# Reading a minibinder interface on endoribonuclease YbeY

The surface our binder covers runs from a helix, across neighbouring strands, to a long loop, mixing hydrophobic side chains with charged ones. It belongs to the endoribonuclease YbeY from the Patescibacteria group, and the binder is a helical minibinder of 93 residues.

Target sequence: MMIEINNRTYHKINLNLVKRLVNKFARAYKVEQKEISIAFIGDAEIKKLNRAYRQKDEPTDILSFAPLNNAESDVTGQAGEDNFLGELVIDYSQIKRQAGQFDHSARQEMIFILVHGLLHLVGYDDKTERGRKQMIKLGEKFIKKLKI

Starting binder: SKEEKKIDAAFAVADESAKKGAKEMLEIIKKIKDKEKKEEAKELYNEFVKIFYKLRRQMIAAVNNLDKLKELLKEVLAAIKIYIALIENVKNQ

Backbone model:
């Protein structure tokens, strides 16, 4: 899978972990032919994006930006098949704070948050309680099988 | 603040305009009967989509720079107009 990563922070991000996780996810969800963009940014920047896109003026751990038309299209046969899965924008400082709150490592929290973002890019959502529970279940099942 | 509202508007306008423009392009392509013309129009659509993702990444990276956001929004809107016209021209050949 083509994976573009841009770290715009001072944090030392384990890029090999990110690439391995994304490739395993892409295989499991059959999206290996697609491209993904992943950016790491700070609290101030992600707060502005969260306000602009979700009307929430606060930091968040991750934002997912889907492709323009993620549904298959019969009109072109390929319109929903552009090779872009989407973009993830991640606040590693927020992930570190959350890891401390949950008494687990930043690595464990990064894996959880990244899997959650990838599930959003393949079309799952957590707008309902049922959707939220489904995403948690799928994420836990995938992570349980993950050996990275 | 007024600046925050302008930032938020730039993202909203870019996103909504790109979705609407992409839908219009696909509707034009749907009406093309000639197989070779239809494939040419699909290639133009895919070019537009790649340009939009590049511009959106640049807008996200420029979230702290309203002047740059305004410049990038103009590029998004221009790309939409250009590619609709290109696809219409293929249809009408």
């Amino acid at each position: 899978m083509m994976i573009e990563i841009n770290n715009r922070t001072y944090h030392k991000i384990n890029l090999n972990l990110v690439k391995r996780l994304v490739n395993k996810f892409a295989r499991a969800y059959k999206v290996e032919q697609k491209e993904i963009s992943i950016a790491f940014i700070g609290d101030a920047e992600i707060k502005k994006l969260n306000r602009a896109y979700r009307q929430k003026d606060e930091p968040t751990d991750i934002l997912s930006f889907a492709p323009l038309n993620n549904a298959e299209s019969d009109v072109t046969g390929q319109a929903g098949e552009d090779n872009f899965l989407g973009e993830l924008v991640i606040d590693y400082s927020q992930i570190k704070r959350q890891a401390g709150q949950f008494d687990h490592s930043a690595r464990q929290e990064m894996i959880f948050i990244l899997v959650h973002g990838l599930l959003h890019l393949v079309g799952y959502d957590d707008k309902t309680e049922r959707g939220r529970k489904q995403m948690i279940k799928l994420g836990e099942k995938f992570i349980k099988k993950l050996k990275i | 603040s007024k600046e925050e509202k302008k930032i938020d508007a730039a993202f909203a306008v870019a996103d909504e305009s790109a979705k609407k423009g992409a839908k219009e392009m696909l509707e034009i392509i749907k009406k093309i009967k000639d197989k070779e013309k239809k494939e040419e129009a699909k290639e133009l659509y895919n070019e537009f989509v790649k340009i939009f993702y590049k511009l959106r990444r640049q807008m996200i990276a420029a979230v702290n720079n309203l002047d740059k956001l305004k410049e990038l929004l103009k590029e998004v809107l221009a790309a939409i107009k250009i590619y609709i016209a290109l696809i219409e021209n293929v249809k009408n050949q």

Nothing here is measured: every structure and every effect on binding is a model's prediction. Each mutant is compared with the baseline, the best design so far, and replacements are always in the binder.

## E to K at position 4, K to D at 19, K to E at 38, F to Y at 52

Q: Does this mutant represent a predicted improvement in binding?

A: No, a large regression, with no reliable pose. In the baseline, E4 on the binder's first helix forms a salt bridge with target R51, and lysine there could be repelled. Binder F52 rests on target L68, while binder K19 and K38 only graze the target. With four replacements, the cause stays open.

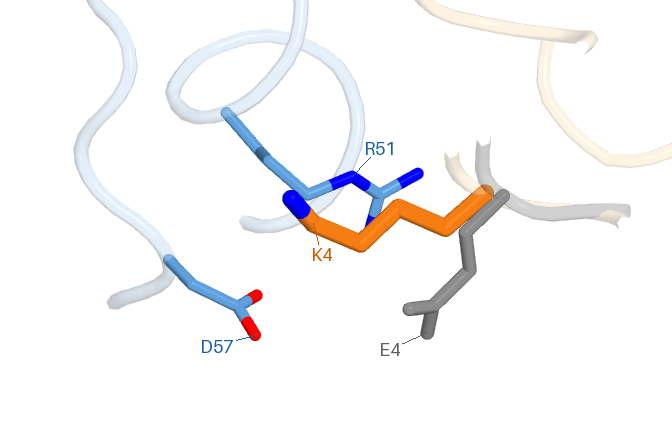
E to K at position 4, laid onto the baseline pose near target R51 and D57, with the old side chain gray, the new one orange and target residues blue. The close-ups each come from a single predicted structure, whose polar contacts are dashed; the text goes by what most predictions agree on, which may be fewer bonds.

## A to I at position 18, K to F at 30, F to W at 52, I to W at 60

Q: What is your best estimate: does this set strengthen, weaken or preserve binding?

A: It roughly preserves it, as modelled, so the baseline stays. On the binder's second helix, W60 keeps the isoleucine's packing against target L49 and F65, reaches E87 and V89, and hydrogen bonds to target Y53. Binder I18 still meets target L68, but W52 hardly does. Binder F30 shifts from target V75 to T76, and other contacts with that loop disappear. Gains and losses may cancel.

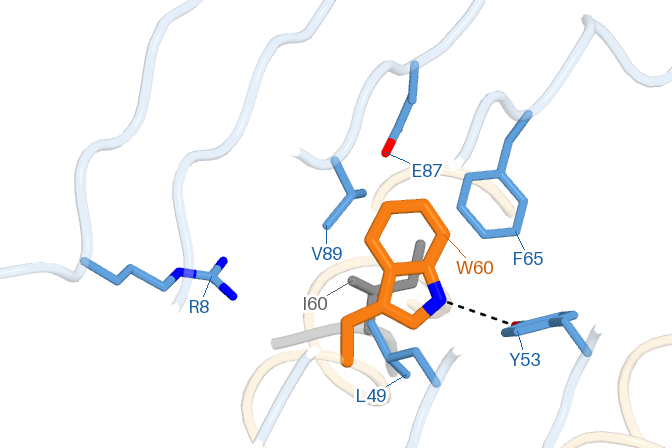
I to W at position 60, among target L49, Y53, F65, E87 and V89.

## A to Q at position 12

Q: Is this replacement predicted to disrupt association with the target?

A: No, association is promoted in the model, and this mutant becomes the baseline. The alanine, on the first helix, has no steady contact. Glutamine is long enough to hydrogen bond to the backbone of target A52, which plausibly outweighs the loop packing lost by binder I29 and Y45.

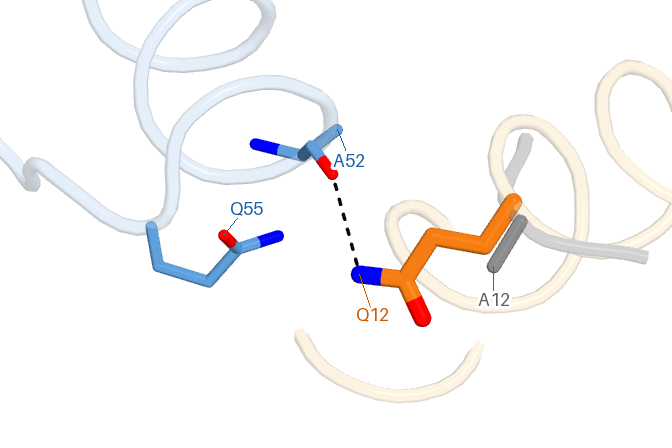
A to Q at position 12, beside target A52 and Q55.

## F to Y at position 11, K to L at 23, F to W at 52, V to G at 63

Q: A quick check on these four: gain, loss or wash?

A: A large predicted loss, and the model cannot place the binder with confidence. Baseline F11 lies against target L49, A52 and Y53, where an added hydroxyl may fit poorly. Glycine removes the side chain with which binder V63, in a loop, meets target E45, K48 and L49. Either could matter, though neither is tested alone.

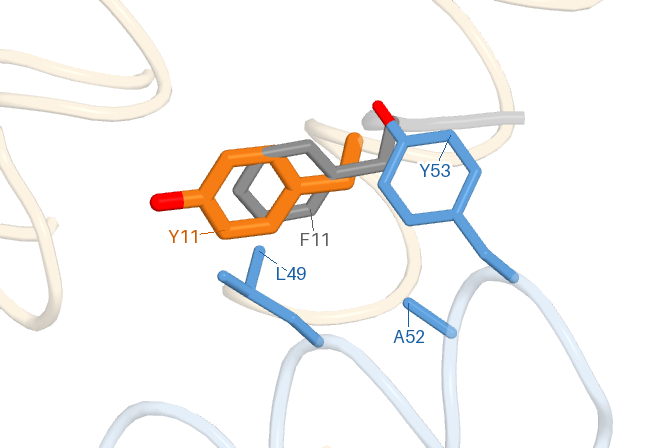
F to Y at position 11, with target L49, A52 and Y53.

## E to L at position 4, K to A at 19, Y to R at 53, R to K at 57

Q: Is this combination expected to enhance or reduce affinity?

A: It is expected to reduce it. Binder Y53, on the second helix, packs against target P67, D82 and F84 and hydrogen bonds to D82 and the L68 backbone. Arginine keeps only F84 and pairs with target E35. Binder L4 gives up target R51, and binder Q12 loses its backbone bond. A new salt bridge from binder K57 to target E4 apparently cannot compensate.

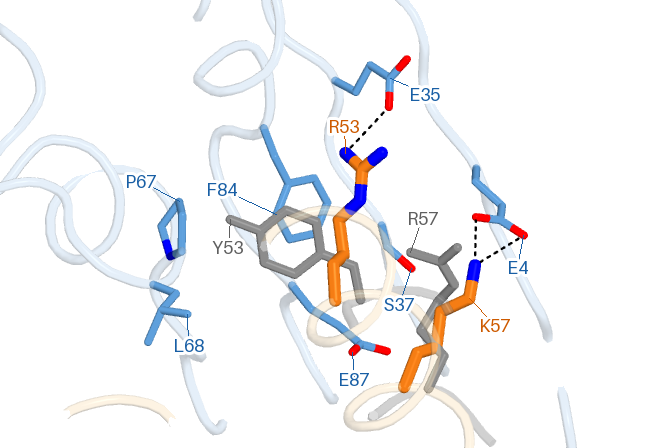
Y to R at position 53 and R to K at 57, with target E4, E35, P67, L68, F84 and E87.

## E to N at position 4, V to K at 49

Q: Does the model see an improvement in binding here?

A: Yes, an improvement, and both replacements are carried forward. Binder V49, on the second helix, touches target L68, whereas lysine forms a salt bridge with target D82. Binder N4 still lies against target R51, without the former charge pair. Matching the acidic loop is a likely benefit, but the two replacements are not separated.

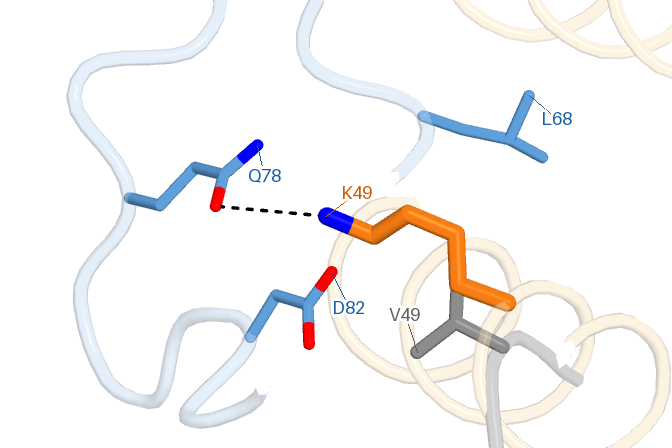
V to K at position 49, near target L68, Q78 and D82.

## I to K at position 7, L to Y at 26, R to P at 56, A to P at 61

Q: By your best estimate, is binding strengthened, weakened or preserved?

A: Greatly weakened, by this estimate, with no dependable pose. Binder R56 normally hydrogen bonds to the backbone of target F65 and A66, and the backbone of binder A61 bonds to target R8. Proline cannot reach as arginine does, and lacking an amide hydrogen, it may distort the second helix at either position. Binder K7 might also be repelled by target R51.

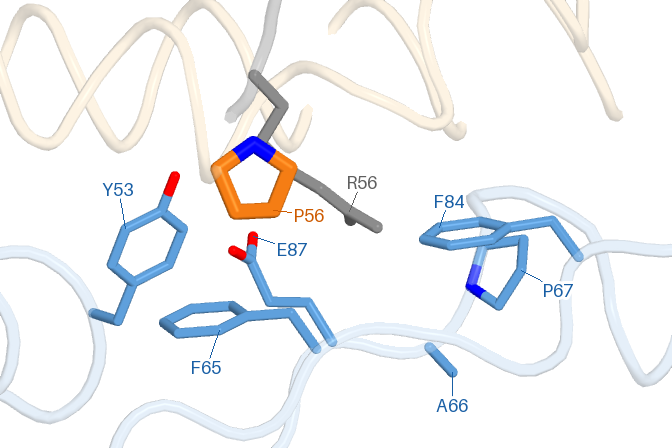
R to P at position 56, with target F65, A66 and P67.

## D to P at position 15, A to R at 61

Q: Does this pair disrupt the modelled association?

A: Yes, it is severely disrupted in the prediction. Binder D15 packs against target Y53; proline loses that contact and may bend the first helix. Binder R61 gains a salt bridge to target E4, but brings its positive charge close to target R8, where the alanine makes a backbone hydrogen bond. Binder N64 also lets go of target E45.

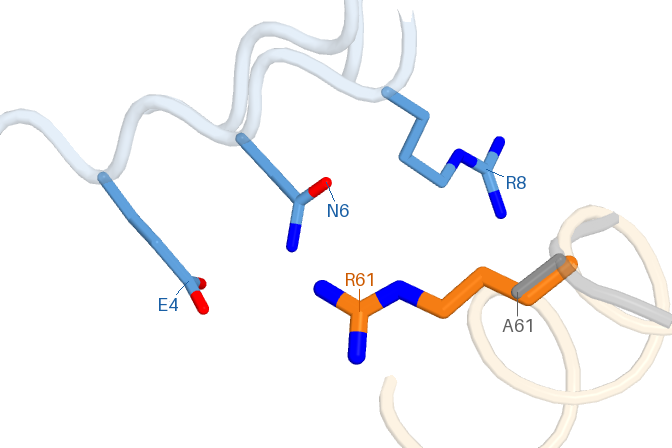
A to R at position 61, near target E4, N6 and R8.

## E to I at position 39, K to Q at 49, Y to R at 53, R to M at 56

Q: Gain, loss or wash for this group on the second helix?

A: A large computed loss. Binder Q49 still touches target D82 but cannot form a salt bridge. Binder R53 makes one instead, while giving up the tyrosine's contacts with target P67 and L68. Binder M56 loses the bonds to the backbone of target F65 and A66. Together, these changes probably loosen the centre of the interface.

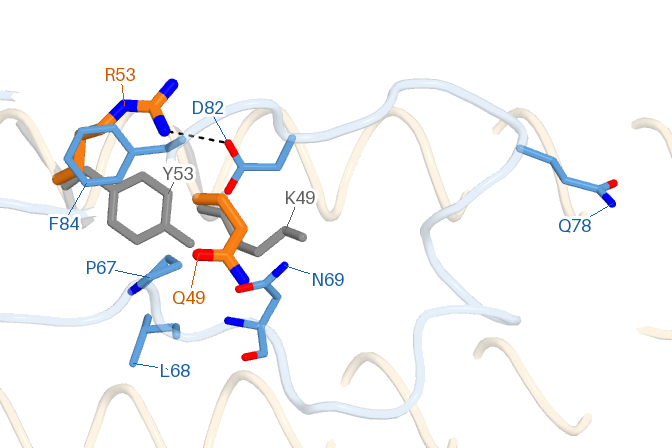
Y to R at position 53 and K to Q at 49, with target P67, L68, N69, D82 and F84.

## K to V at position 19, A to I at 61

Q: Should we expect these replacements to enhance affinity or reduce it?

A: Expect a reduction. Binder V19, like the lysine, only brushes the target. Binder I61 packs against target R8 in place of the alanine's backbone hydrogen bond. Since arginine here also accompanies a decline, the position may prefer a small residue, although neither replacement is isolated.

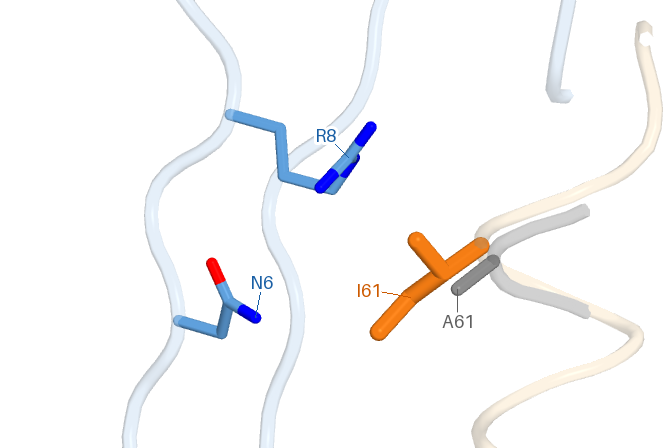
A to I at position 61, beside target N6 and R8.

## F to L at position 11

Q: Is this mutant an improvement in predicted binding?

A: No; it comes out about the same, and the baseline keeps phenylalanine. Leucine retains target A52 and Y53 but no longer reaches L49. A smaller hydrophobic side chain seems sufficient against the target's helix.

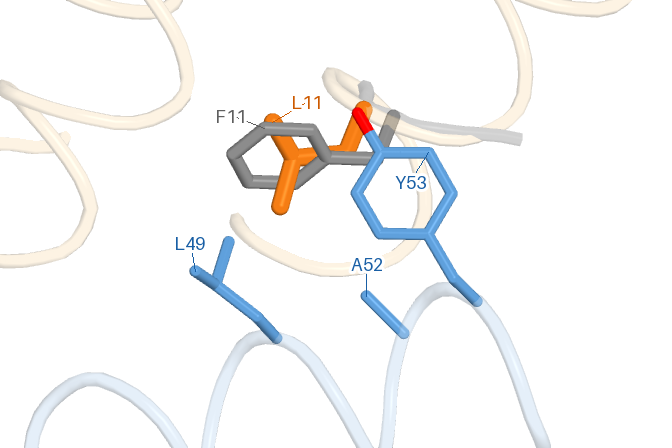
F to L at position 11, against target L49, A52 and Y53.

## Y to A at position 45, N to D at 46, F to E at 52, V to S at 63

Q: Would you estimate that this set strengthens, weakens or preserves binding?

A: It weakens it sharply, by the model's estimate, and no trustworthy pose emerges. Binder N46 sits against target E81, so aspartate could bring like charges together. Binder E52 would put a charge where phenylalanine covers target L68, and binder S63 offers less hydrophobic surface to target L49. Any of these might contribute.

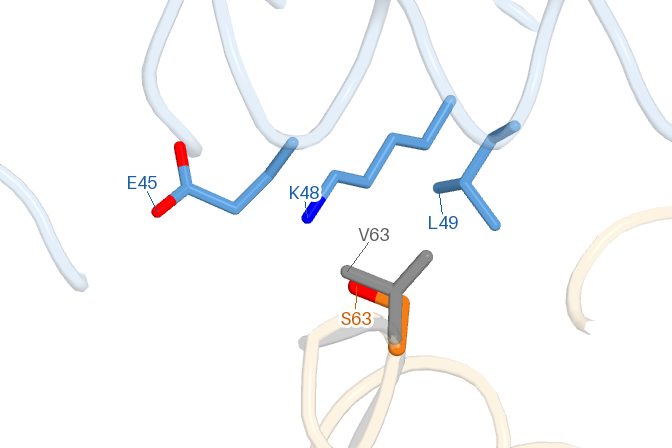
V to S at position 63, laid onto the baseline pose by target E45, K48 and L49.

## F to L at position 11, A to E at 78

Q: Do these two disrupt association, as computed?

A: No, predicted association is essentially unaffected, and the baseline stands. Binder L11 again keeps target A52 and Y53 without L49. Position 78, on the binder's third helix, has no steady target contact with either side chain. Binder A61 loses its bond to target R8, at no evident cost.

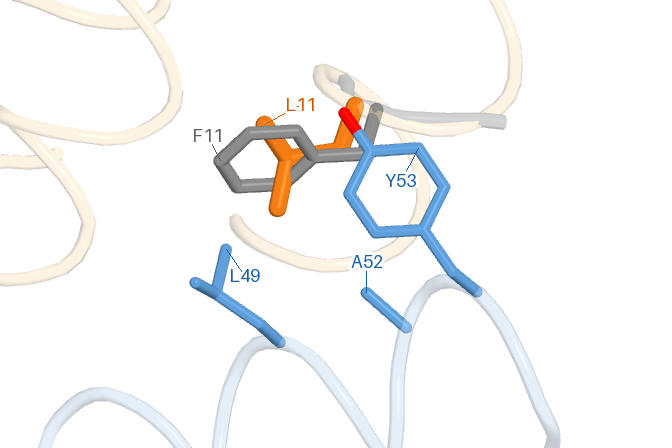
F to L at position 11 in this double mutant, with target L49, A52 and Y53.

## K to Q at position 6, K to Q at 50, K to G at 54, R to K at 57

Q: Another quick check: gain, loss or wash?

A: A predicted gain, and all four enter the baseline. Binder K57 keeps the arginine's packing against target E87 and adds a salt bridge to target E4. Binder Q6 and G54 make no steady contact, and Q50 only skims the target's loop. Elsewhere, binder L26 and K42 settle against target A71, and K42 bonds to the target's E72 backbone. K57 also appears in an earlier, poorer mutant, so we cannot give it sole credit.

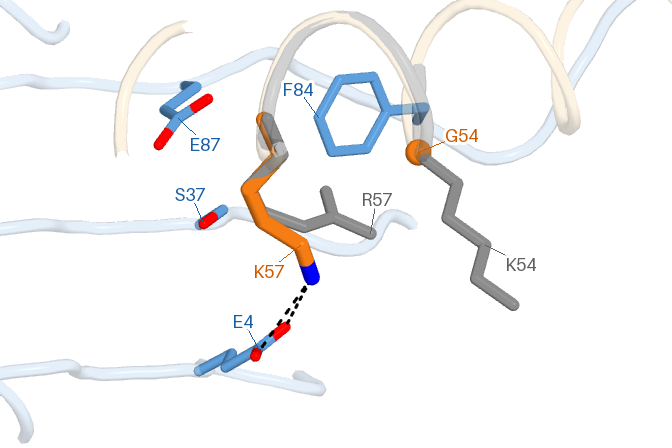
R to K at position 57 and K to G at 54, with target E4, S37, F84 and E87.

## D to R at position 15, F to L at 52

Q: Is this pair expected to raise affinity or lower it?

A: It is expected to lower it. Binder R15 still meets target Y53, and binder L52 still meets target L68, so the direct contacts explain little. The losses lie elsewhere: binder Q12 releases the backbone of target A52, and binder L26 and K42 leave target A71. The binder may sit slightly differently.

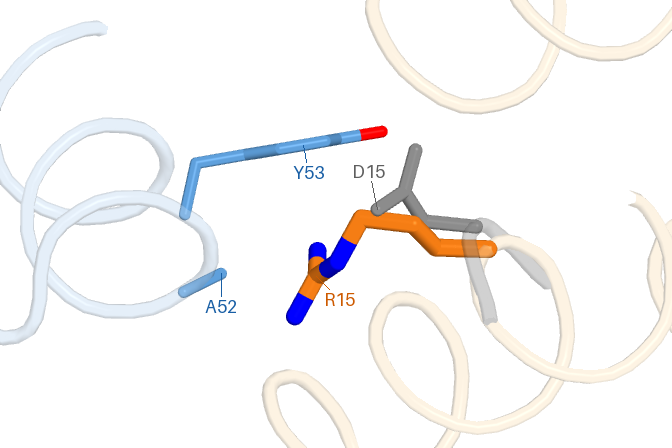
D to R at position 15, near target A52 and Y53.

## L to V at position 26, E to D at 39, Y to L at 53, I to V at 60

Q: Does this mutant improve on the baseline's predicted binding?

A: No, it is a large regression. Binder L53 keeps packing against target P67 and F84 but loses the tyrosine's hydrogen bonds to target D82 and L68. Binder V60 falls short of target V89, and binder V26 and K42 move from target A71 to V75. Hydrophobic packing alone may be inadequate at position 53, though all four side chains shrink at once.

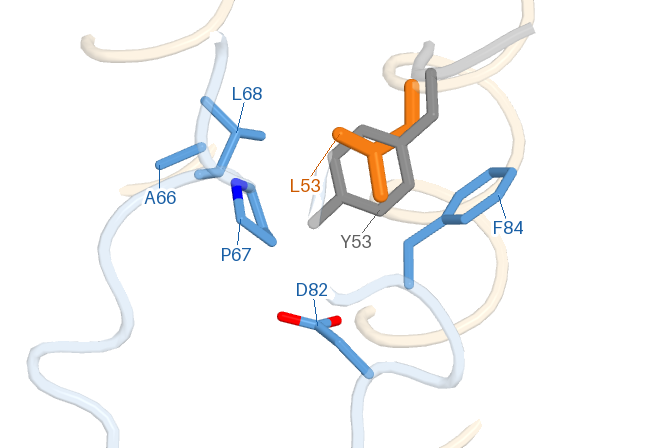
Y to L at position 53, with target P67, L68, D82 and F84.

## N to S at position 64

Q: Your best estimate for this replacement: stronger, weaker or preserved?

A: Roughly preserved, by this estimate, so asparagine stays. In the loop after the binder's second helix, N64 hydrogen bonds to target E45 and K48. The shorter serine keeps only K48, and binder K42 loses its bond to target E72. Neither lost bond appears essential.

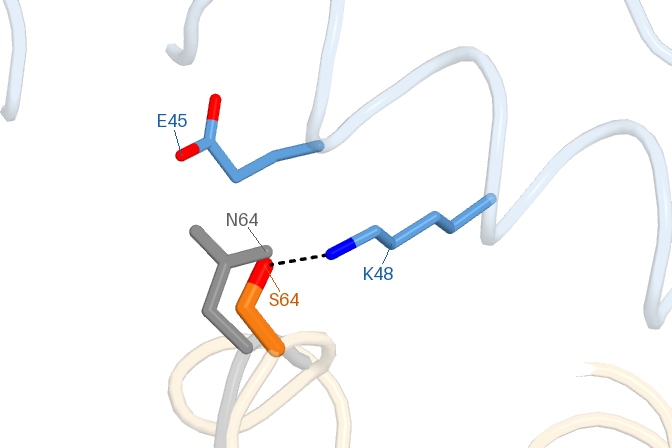
N to S at position 64, beside target E45 and K48.

## The overall best design

The best design combines E to N at position 4, K to Q at 6, A to Q at 12, V to K at 49, K to Q at 50, K to G at 54 and R to K at 57. Its predicted binding is far better than the starting binder's, and its interface is modelled with confidence.

Final binder: SKENKQIDAAFQVADESAKKGAKEMLEIIKKIKDKEKKEEAKELYNEFKQIFYGLRKQMIAAVNNLDKLKELLKEVLAAIKIYIALIENVKNQ

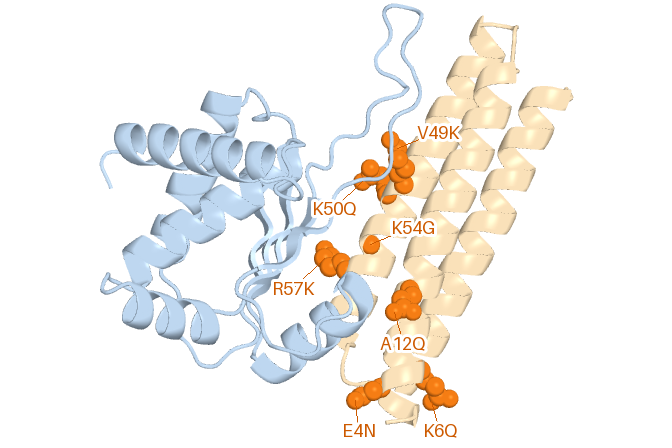
The whole final complex, with the target pale blue, the binder pale orange and side chains that differ from the start as orange spheres.

## What this target wants from a binder

Along the target's helix, the predictions favor hydrophobic side chains at binder positions 11, 60 and 63, with leucine tolerated at 11. Glutamine at 12, reaching the backbone of target A52, is the only gain traced to a single replacement. Binder D8 keeps a salt bridge with target R51 in the final complex.

Across the strands and loop, they favor binder F52 over target L68, Y53 for both packing and hydrogen bonding, and R56 for reaching the target's backbone. Lysines at binder positions 49 and 57 suit target D82 and E4, while binder L26 and K42 hold the loop around target A71.

The patterns to avoid are less certain, because they come from combined replacements: prolines in the contacting helices, bulky residues at 61, loss of tyrosine at 53 or arginine at 56, glycine or serine at 63, and like charges facing target R8, R51 or E81.